# Designing an antibody against a MerR-like HTH DNA binding protein

A small protein surface made of helices and loops poses a mixed chemical problem. Nonpolar side chains lie beside charged ones and exposed backbone, and a binder must cover the greasy parts without stranding polar groups away from water. Here the target is a MerR-like helix-turn-helix (HTH) DNA binding protein, and the binder is an antibody Fv.

Target sequence: MKQTTLPAEDDTFIRPAEAAKLVGVNVRTLARWEDSGRLTAHRTAGGKRRYRRGDIIALITAQPA

Starting design: VH: QVQLVQSGAEVKKPGSSVKVSCKASGGSISDFAISWVRQAPGQGLEWMGWILPLISLANYAQKFQGRVIITADESSNTAYMELNSLKSEDTAVYYCAKRPNYNDEGFGDDSTGALDIWGQGTMVTVSS VL: DIVLTQTPLSLPVSLGDQASISCRSSQSLLDDLGDTFLHWYLQKPGQSPKLLIYKVSNRASGVPDRFSGSGSGTDFTLKISRVEAEDLGVYFCSQGLSMVSLTFGAGTKLELK

Predicted structure:
């Protein structure tokens, strides 16, 4: 039985540690995705990295070539 | 260290279903993905799918899409794999195995797709 | 799906022999950042698989240095410099290039002559 969050939560922005926990990967894996262009990080006014929740989840559900 | 302990062996008739459990201890299942992998007698390993328990998101190998359901219960720290419409070809040992914890510095940051801890396996025999 | 082809399927040895096992991938396992996601597992008789080598050449914790991995792109090798009795079993290569799916080679059985 699959439970998923509502689509509106996918537009929230989360910290790297939260993203890592959410999808069960290390923060270095997130950096790898960002460096390869698969994931776009957004920055706060203070320069801190944030990720769109929906973007993170899509990477683990997509079928790459 | 995390340990994965699976439910006991099962004997099933063709057309029935089986549900195998995989209980984690020494860590929360919300901290890692769990894959299910099976091995027919004398054969190799076949990946069936994974679940990310924190968000209840499962993904299945195309061969098993429509027959397998992978779930998790965070309150009991247990993952489950249910295989429906069993055939004799489904006779196998079924393993759960985990990806490294999202914050594990051992080899998690560089070990994409590795399975570092495996359950003991559950023999499922399908015979008429 | 990415297909992994292992050779040989059976490798008879005497204790103390050097052993070499090949794994060939249908596609490059190199990602955009220069990492190669080819892993090796050992399944001893009656046991679950155990991670032996990750990302081509990195030994998992507790794995003796007589095990070494090498290769690039599509062609990979696991070597055992001096086979011991505890090394007997079936060796599987595996790929995890995407986070979405995994595949395994058919296995190589390391056994006594």
């Amino acid at each position: 039985m699959k439970q998923t969050t509502l689509p509106a939560e996918d537009d929230t922005f989360i910290r790297p540690a939260e993203a890592a926990k959410l999808v069960g990967v290390n923060v270095r894996t997130l950096a790898r995705w960002e460096d390869s262009g698969r994931l776009t990080a957004h920055r706060t006014a203070g320069g801190k990295r944030r990720y769109r929740r929906g973007d993170i989840i899509a990477l683990i559900t997509a079928q790459p070539a | 260290q995390v340990q994965l302990v699976q439910s006991g062996a099962e004997v099933k008739k063709p057309g029935s279903s089986v549900k195998v459990s995989c209980k984690a201890s020494g860590g929360s299942i919300s901290d890692f993905a769990i894959s299910w992998v099976r091995q027919a007698p004398g054969q190799g390993l076949e990946w069936m799918g994974w679940i990310l328990p924190l968000i209840s998101l499962a993904n299945y190998a195309q061969k098993f899409q429509g027959r397998v359901i992978i779930t998790a219960d965070e309150s009991s720290n247990t993952a489950y794999m249910e295989l429906n419409s069993l055939k004799s070809e489904d006779t196998a040992v079924y393993y759960c195995a985990k990806r490294p914890n999202y914050n594990d510095e051992g080899f998690g940051d560089d070990s994409t797709g590795a399975l570092d801890i495996w359950g003991q396996g559950t023999m499922v025999t399908v015979s008429s | 799906d990415i297909v992994l082809t292992q050779t040989p399927l059976s490798l008879p040895v005497s204790l103390g022999d050097q052993a070499s096992i090949s794994c060939r991938s249908s596609q490059s396992l190199l990602d955009d950042l220069g990492d190669t996601f080819l892993h090796w597992y050992l399944q001893k008789p009656g046991q679950s698989p155990k991670l032996l080598i990750y990302k081509v050449s990195n030994r998992a914790s507790g794995v003796p240095d007589r095990f070494s991995g090498s290769g690039s792109g599509t062609d990979f090798t696991l070597k055992i410099s001096r086979v011991e009795a505890e090394d007997l079993g079936v060796y599987f290569c595996s790929q995890g290039l995407s986070m979405v799916s995994l595949t395994f080679g058919a296995g190589t059985k390391l056994e006594l002559k």

Every structure and binding outcome here comes from computation, not from experiment. Binder residues are marked HC (heavy chain) or LC (light chain) and are numbered sequentially along each chain. Each trial alters the best design so far and is compared with it. The starting design has no reliable placement on the target.

## Trial 1

Are HC Y102G and LC V100T expected to increase affinity for the target?

Result: No, a decrease is expected. The changes remove an aromatic ring from CDR-H3 and put a hydroxyl in place of a methyl in CDR-L3. Neither design can be placed with confidence, so contacts cannot explain the decline. The starting design stays.

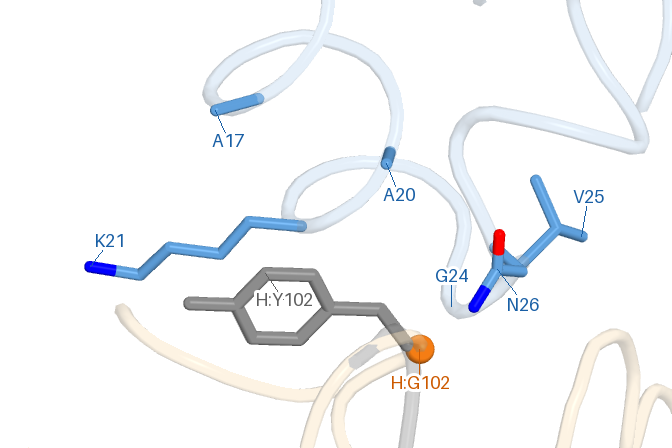
HC Y102G near target A20, K21, G24 and V25, with the old side chain gray, the new one orange and target residues blue. Only one of the repeated predictions is pictured each time, with dashes for its possible hydrogen bonds; only those that persist from model to model count as bonds in the text.

## Trial 2

Is there reason to worry about binding with HC Y102D and HC G108F?

Result: Yes, binding is predicted to worsen. CDR-H3 trades a ring for a negative charge at one position and a flexible glycine for a bulky ring at another. The binding geometry remains uncertain, leaving the cause open, and both changes are dropped.

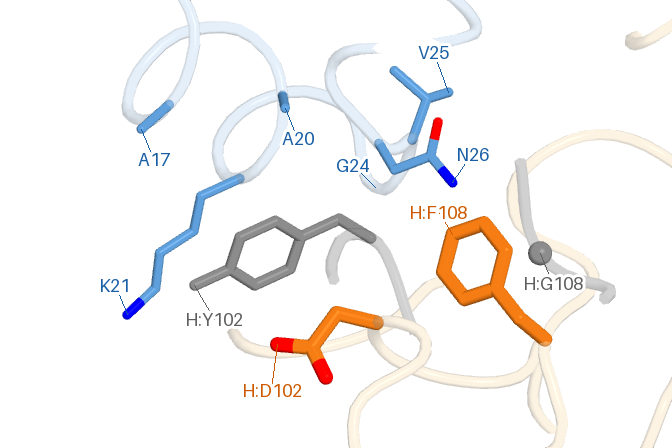
HC Y102D and HC G108F with target K21, G24, V25 and N26.

## Trial 3

Would you keep or drop the variant with HC L52I and HC T112D?

Result: Drop it; predicted binding suffers. Isoleucine moves a branch closer to the CDR-H2 backbone, while aspartate adds charge to an already acidic CDR-H3. There is no dependable model of the complex to show which matters.

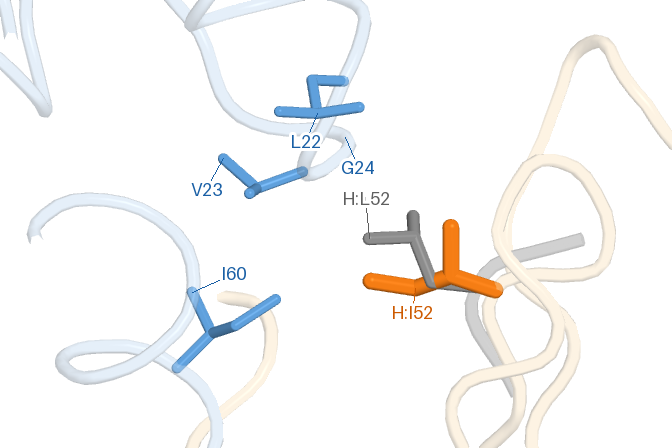
HC L52I with target L22, V23, G24 and I60.

## Trial 4

Is the pairing of HC L57W and HC Y102H neutral for binding?

Result: No, it is predicted to be detrimental. CDR-H2 receives a much larger side chain and CDR-H3 a smaller, more polar ring. The antibody still has no settled position from which to read contacts, and the pair is discarded.

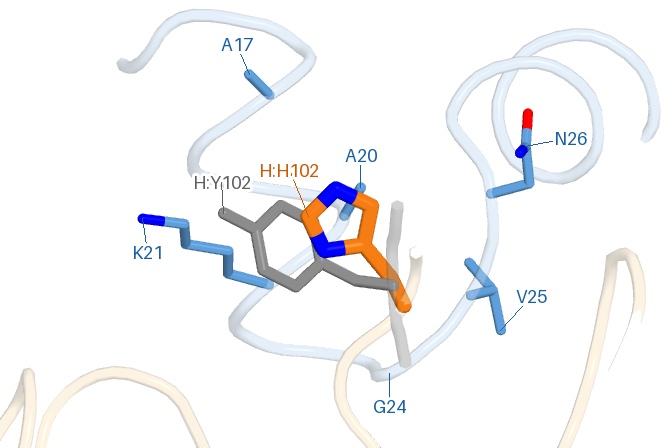
HC Y102H with target A20, K21, G24 and V25.

## Trial 5

Should HC Y102F and LC L33I be expected to raise affinity?

Result: No, they are expected to lower it. Both are conservative, removing a hydroxyl in CDR-H3 and rearranging a nonpolar side chain in CDR-L1. Without a trustworthy pose the loss goes unexplained, and the starting design remains the best so far.

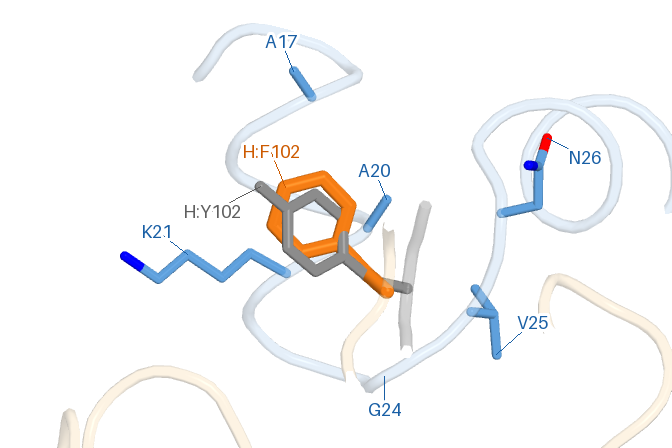
HC Y102F with target A20, K21, V25 and N26.

## Trial 6

Should we be concerned about what HC N59W does to binding?

Result: No, it is predicted to enhance binding, and it is carried forward. The antibody now takes a well-defined position, with the new CDR-H2 tryptophan lying against target M1, Q3 and T61. Its broad ring probably offers a packing surface that the small, polar asparagine cannot, reaching residues from both ends of the target chain.

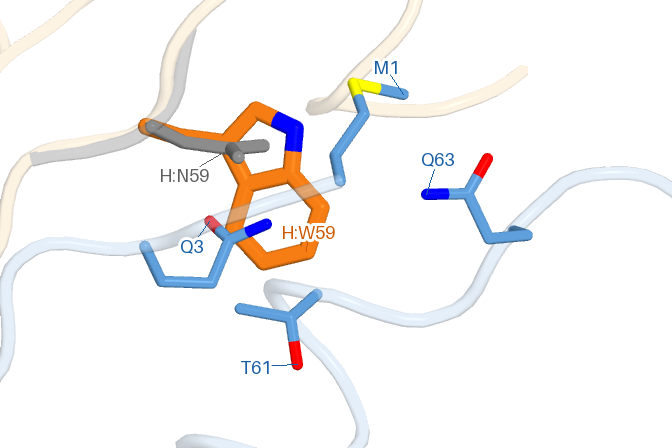
HC N59W with target M1, Q3, T61 and Q63, the old binder laid onto the new pose.

## Trial 7

Would you keep HC D31Y with LC L33P, or drop them?

Result: Drop them; modelled binding suffers badly. Beforehand, HC D31 in CDR-H1 forms a salt bridge with target K21. LC L33 in CDR-L1 rests against target R32, W33 and S36, and its backbone hydrogen-bonds to that arginine. Afterwards the pose is no longer reliable. Tyrosine lacks the charge and proline may distort the loop, so either could be responsible.

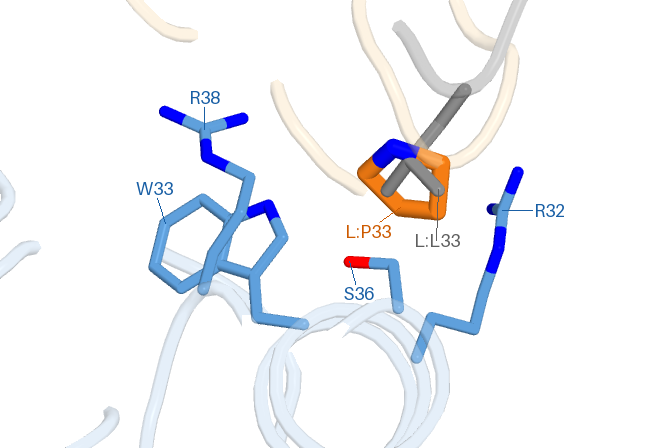
LC L33P with target R32, W33, S36 and R38.

## Trial 8

Are HC S56D and HC Y102R neutral as far as binding goes?

Result: No, they are predicted to be highly detrimental and are rejected. HC S56 in CDR-H2 only grazes target T4, whereas HC Y102 covers target A20, K21, G24 and V25, where a helix runs into a loop. The variant cannot be placed confidently. Losing the ring from this patch is a plausible cause, though the added aspartate may contribute.

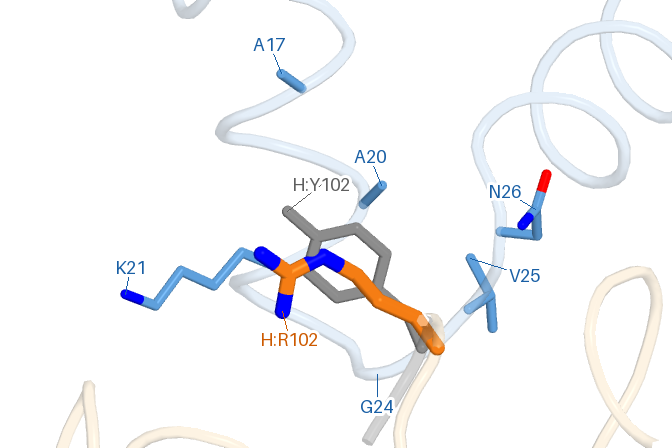
HC Y102R with target A20, K21, G24 and V25.

## Trial 9

Is HC A33Y expected to increase affinity?

Result: Yes, an increase is expected, and the change is kept. The CDR-H1 alanine makes no lasting contact. Tyrosine reaches far enough to pack against target I60 and hydrogen-bond to the backbone of target L22, so it seems well matched to a spot that is both nonpolar and polar.

Elsewhere, HC W59 gains contact with target K2, HC R99 hydrogen-bonds to the backbone of target G24, and LC D32 hydrogen-bonds to target S36.

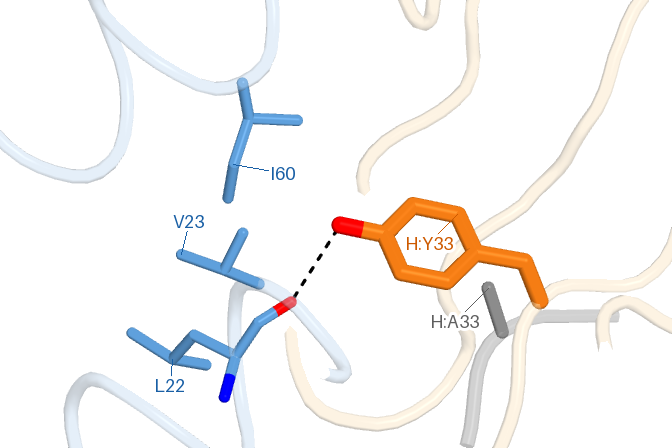
HC A33Y with target L22, V23 and I60.

## Trial 10

Is there cause for concern about binding with HC T112H and LC V100N?

Result: No, predicted binding improves greatly, and both are carried forward. In CDR-L3, valine lies against target T61 and Q63, while asparagine hydrogen-bonds to the backbone of target I60 and A62. An amide probably suits the backbone groups left available where this helix ends.

New packing also joins HC Y33 to target V23, HC L57 to target T61, and HC W59 to target Q63. HC position 112 in CDR-H3 has no persistent contact on either side of this comparison. The asparagine offers the more visible explanation, but the trial does not separate the changes.

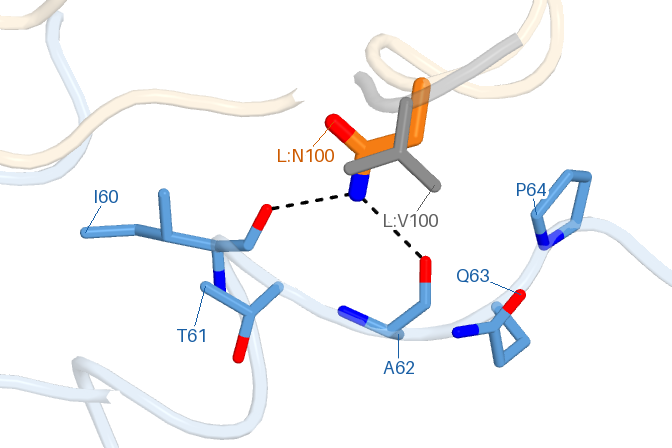
LC V100N with target I60, T61, A62 and Q63.

## Trial 11

Would you keep the HC Y102R variant or drop it?

Result: Drop it; computed binding weakens. Tyrosine now contacts target G24, V25 and N26, whereas arginine contacts target A20 and V25. HC R99 also loses its packing and hydrogen bond with target G24. A new salt bridge between LC D35 and target R32 apparently fails to compensate. Made alone, this change suggests that the target loop prefers tyrosine's flat ring to a flexible, positively charged chain.

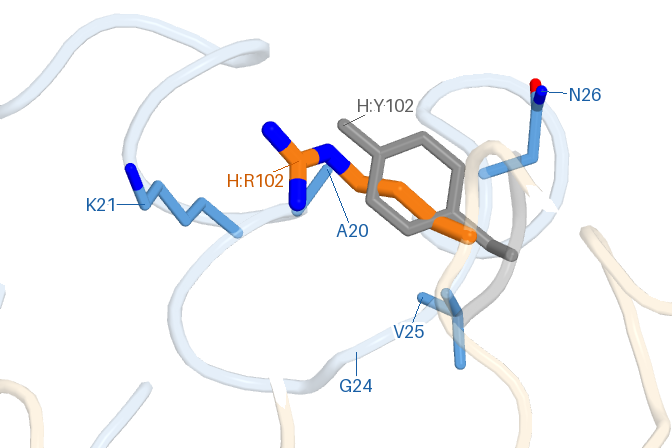
HC Y102R with target A20, G24, V25 and N26.

## Trial 12

Do LC D32Q and LC M99N leave binding unchanged?

Result: No, a large loss is predicted, and neither is kept. In CDR-L1, glutamine preserves the hydrogen bond to target S36 but gives up aspartate's salt bridge with target R38. In CDR-L3, asparagine loses methionine's packing against target I60. Both the missing charge and the missing nonpolar surface may matter.

HC Y33 also parts from target V23, and HC R99 from target G24. New contacts from CDR-H2 to target M1, Q3 and T4 do not appear to make up the difference.

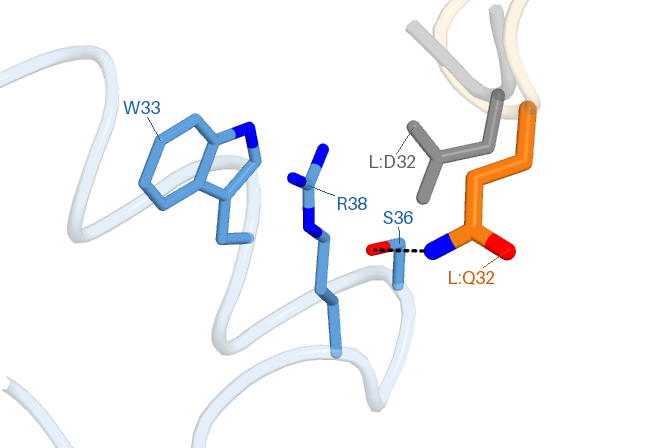
LC D32Q with target W33, S36 and R38.

## Trial 13

Is higher affinity expected from HC L54E and HC D109Q?

Result: No, lower affinity is expected, so both are dropped. In CDR-H2, glutamate keeps leucine's contact with target K21 and adds a salt bridge to it. In CDR-H3, glutamine still touches target N26 but loses both the backbone-to-backbone hydrogen bond there and aspartate's salt bridge with target R28.

HC D110 gains a hydrogen bond to target T29, while HC R99 releases target G24. The losses in CDR-H3 seem to outweigh the gains.

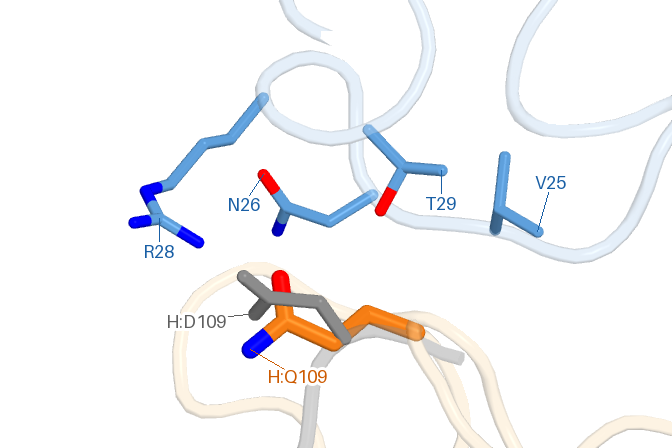
HC D109Q with target V25, N26, R28 and T29.

## Trial 14

Should we worry about the effect of HC D110N and LC G96S on binding?

Result: No, binding is predicted to strengthen, and both are kept. In CDR-H3, aspartate lies against target V25, whereas asparagine rests on target T29 and hydrogen-bonds to it through its own backbone. LC position 96 in CDR-L3 has no stable target contact with either side chain.

HC Y102 gains packing with target A20 and K21 and swaps its packing against target N26 for a backbone-to-backbone hydrogen bond. HC D109 loses its equivalent bond, and HC R99 stops packing against target G24. CDR-H3 appears to resettle, and either change could be behind that.

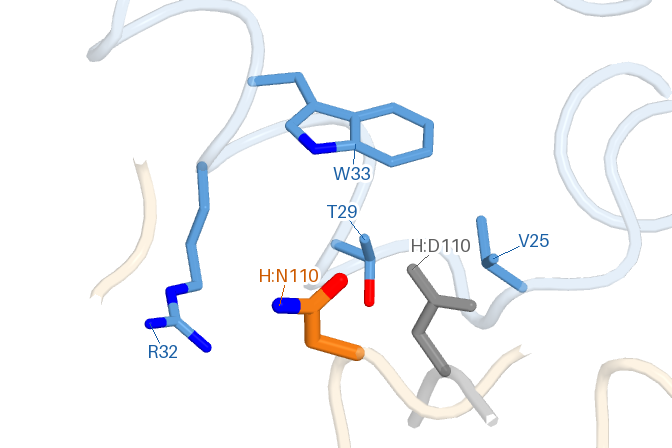
HC D110N with target V25, T29, R32 and W33.

## Trial 15

Is the variant with LC D31E and LC D32Q one to keep or to drop?

Result: Drop it; predicted binding falls sharply. In CDR-L1, LC E31 forms a salt bridge with target R38, which the shorter aspartate hardly reaches. However, LC Q32 only brushes target S36 and R38, losing the hydrogen bond and salt bridge of LC D32.

HC Y33 also loses packing with target L22 and V23, and HC Y102 its backbone bond to target N26. A salt bridge from the neighboring position may not hold the antibody in the same alignment.

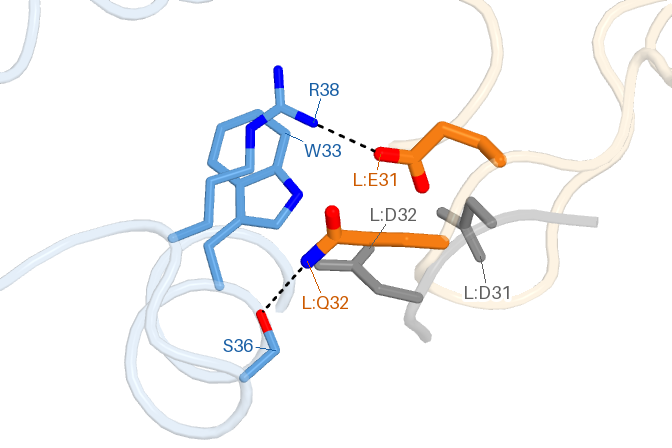
LC D31E and LC D32Q with target W33, S36 and R38.

## Trial 16

Is the combination of HC Y102D and HC N110D neutral for binding?

Result: No, it is computed to be very harmful and is discarded. Beforehand, HC Y102 covers target A20, K21, G24 and V25 and bonds to the backbone of target N26, while HC N110 engages target T29. Afterwards no pose is dependable. Aspartate probably cannot replace the ring's packing, and the added negative charges may repel others in CDR-H3.

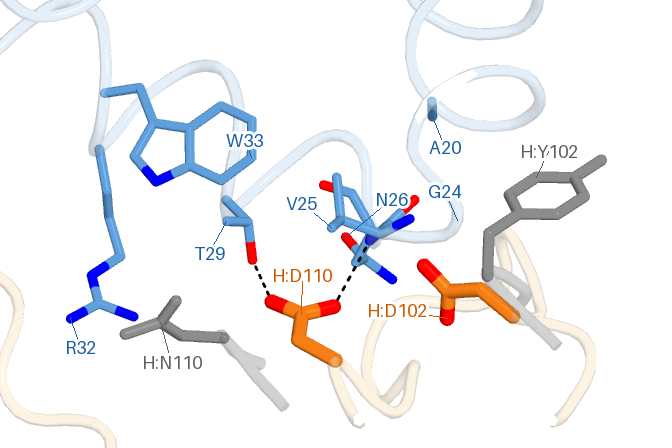
HC Y102D and HC N110D with target G24, V25, N26 and T29.

## Trial 17

Are HC S56T and LC D32E expected to increase affinity?

Result: No, little or no change is expected, and the best design so far stays. In CDR-H2, threonine touches target K2, where serine has no regular contact. In CDR-L1, glutamate loses the hydrogen bond to target S36 but retains the salt bridge with target R38. Set beside the glutamine variants, this suggests that charge matters most at LC position 32, although each of those trials, like this one, includes another change.

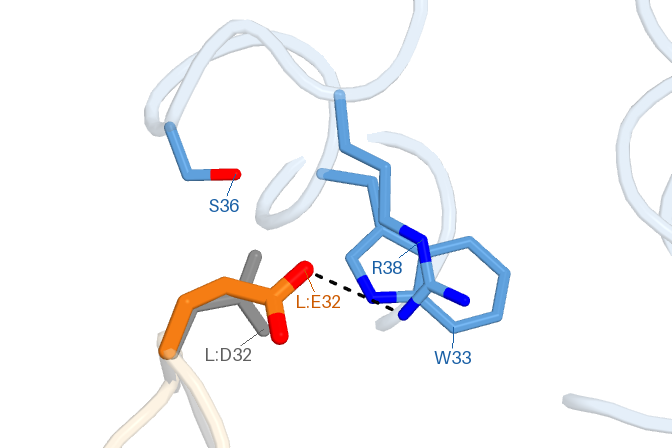
LC D32E with target W33, S36 and R38.

## Trial 18

Is LC S98R a reason to worry about binding?

Result: Yes, binding is predicted to worsen greatly, and the change is dropped. Serine and arginine both contact target P64 from CDR-L3, but LC S101 loses its packing against that proline, and HC Y33 its packing against target L22. The larger, charged side chain may shift the interface, though the contacts only partly explain so large a loss.

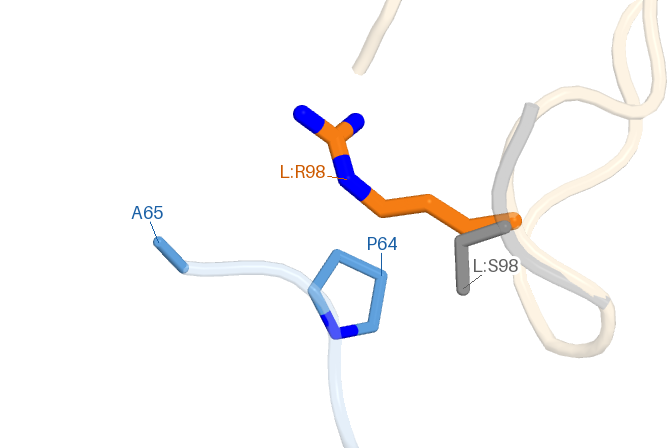
LC S98R with target P64 and A65.

## The final design and what this target wants

The overall best is the design from trial 14, with a confidently modelled interface and far better predicted binding than the start. It carries HC A33Y, HC N59W, HC D110N, HC T112H, LC G96S and LC V100N.

Final design: VH: QVQLVQSGAEVKKPGSSVKVSCKASGGSISDFYISWVRQAPGQGLEWMGWILPLISLAWYAQKFQGRVIITADESSNTAYMELNSLKSEDTAVYYCAKRPNYNDEGFGDNSHGALDIWGQGTMVTVSS VL: DIVLTQTPLSLPVSLGDQASISCRSSQSLLDDLGDTFLHWYLQKPGQSPKLLIYKVSNRASGVPDRFSGSGSGTDFTLKISRVEAEDLGVYFCSQSLSMNSLTFGAGTKLELK

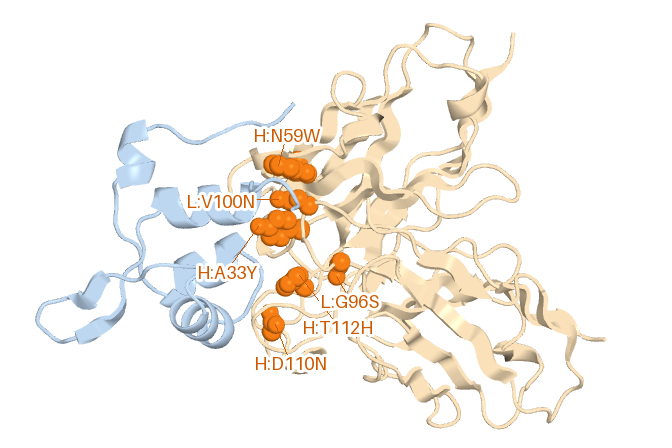
The whole final complex, with the target pale blue, the binder pale orange and side chains that differ from the start as orange spheres.

The predictions favor aromatic side chains where the target's helices meet its loops. HC Y33 covers target L22, V23, G24 and I60, and HC W59 lies against target T61 and Q63; each improves predicted binding when introduced alone. HC Y102 spans target A20, K21, G24 and V25. Every variant replacing it fares worse, even with phenylalanine, although only arginine is tested alone. HC W50, HC L52 and HC I55 add nonpolar packing around target I60 and L22.

Neutral amides are favored at LC N100, which bonds to the backbone of target I60 and A62, and at HC N110, beside target T29. Each arrives with a partner change, so its own share is uncertain. One of those partners, HC H112, touches target V25 in the final model.

The predictions also favor acids placed opposite particular basic residues. In the final model HC D31 pairs with target K21, HC D109 and LC D35 with target R32, and LC D32 with target R38. Glutamate appears tolerable at LC position 32.

They argue against neutralizing LC D32, putting charge in place of HC Y102, or introducing a bulky arginine at LC position 98. A new salt bridge is not enough by itself: several variants gain one, lose existing packing and hydrogen bonds, and are predicted to bind less well.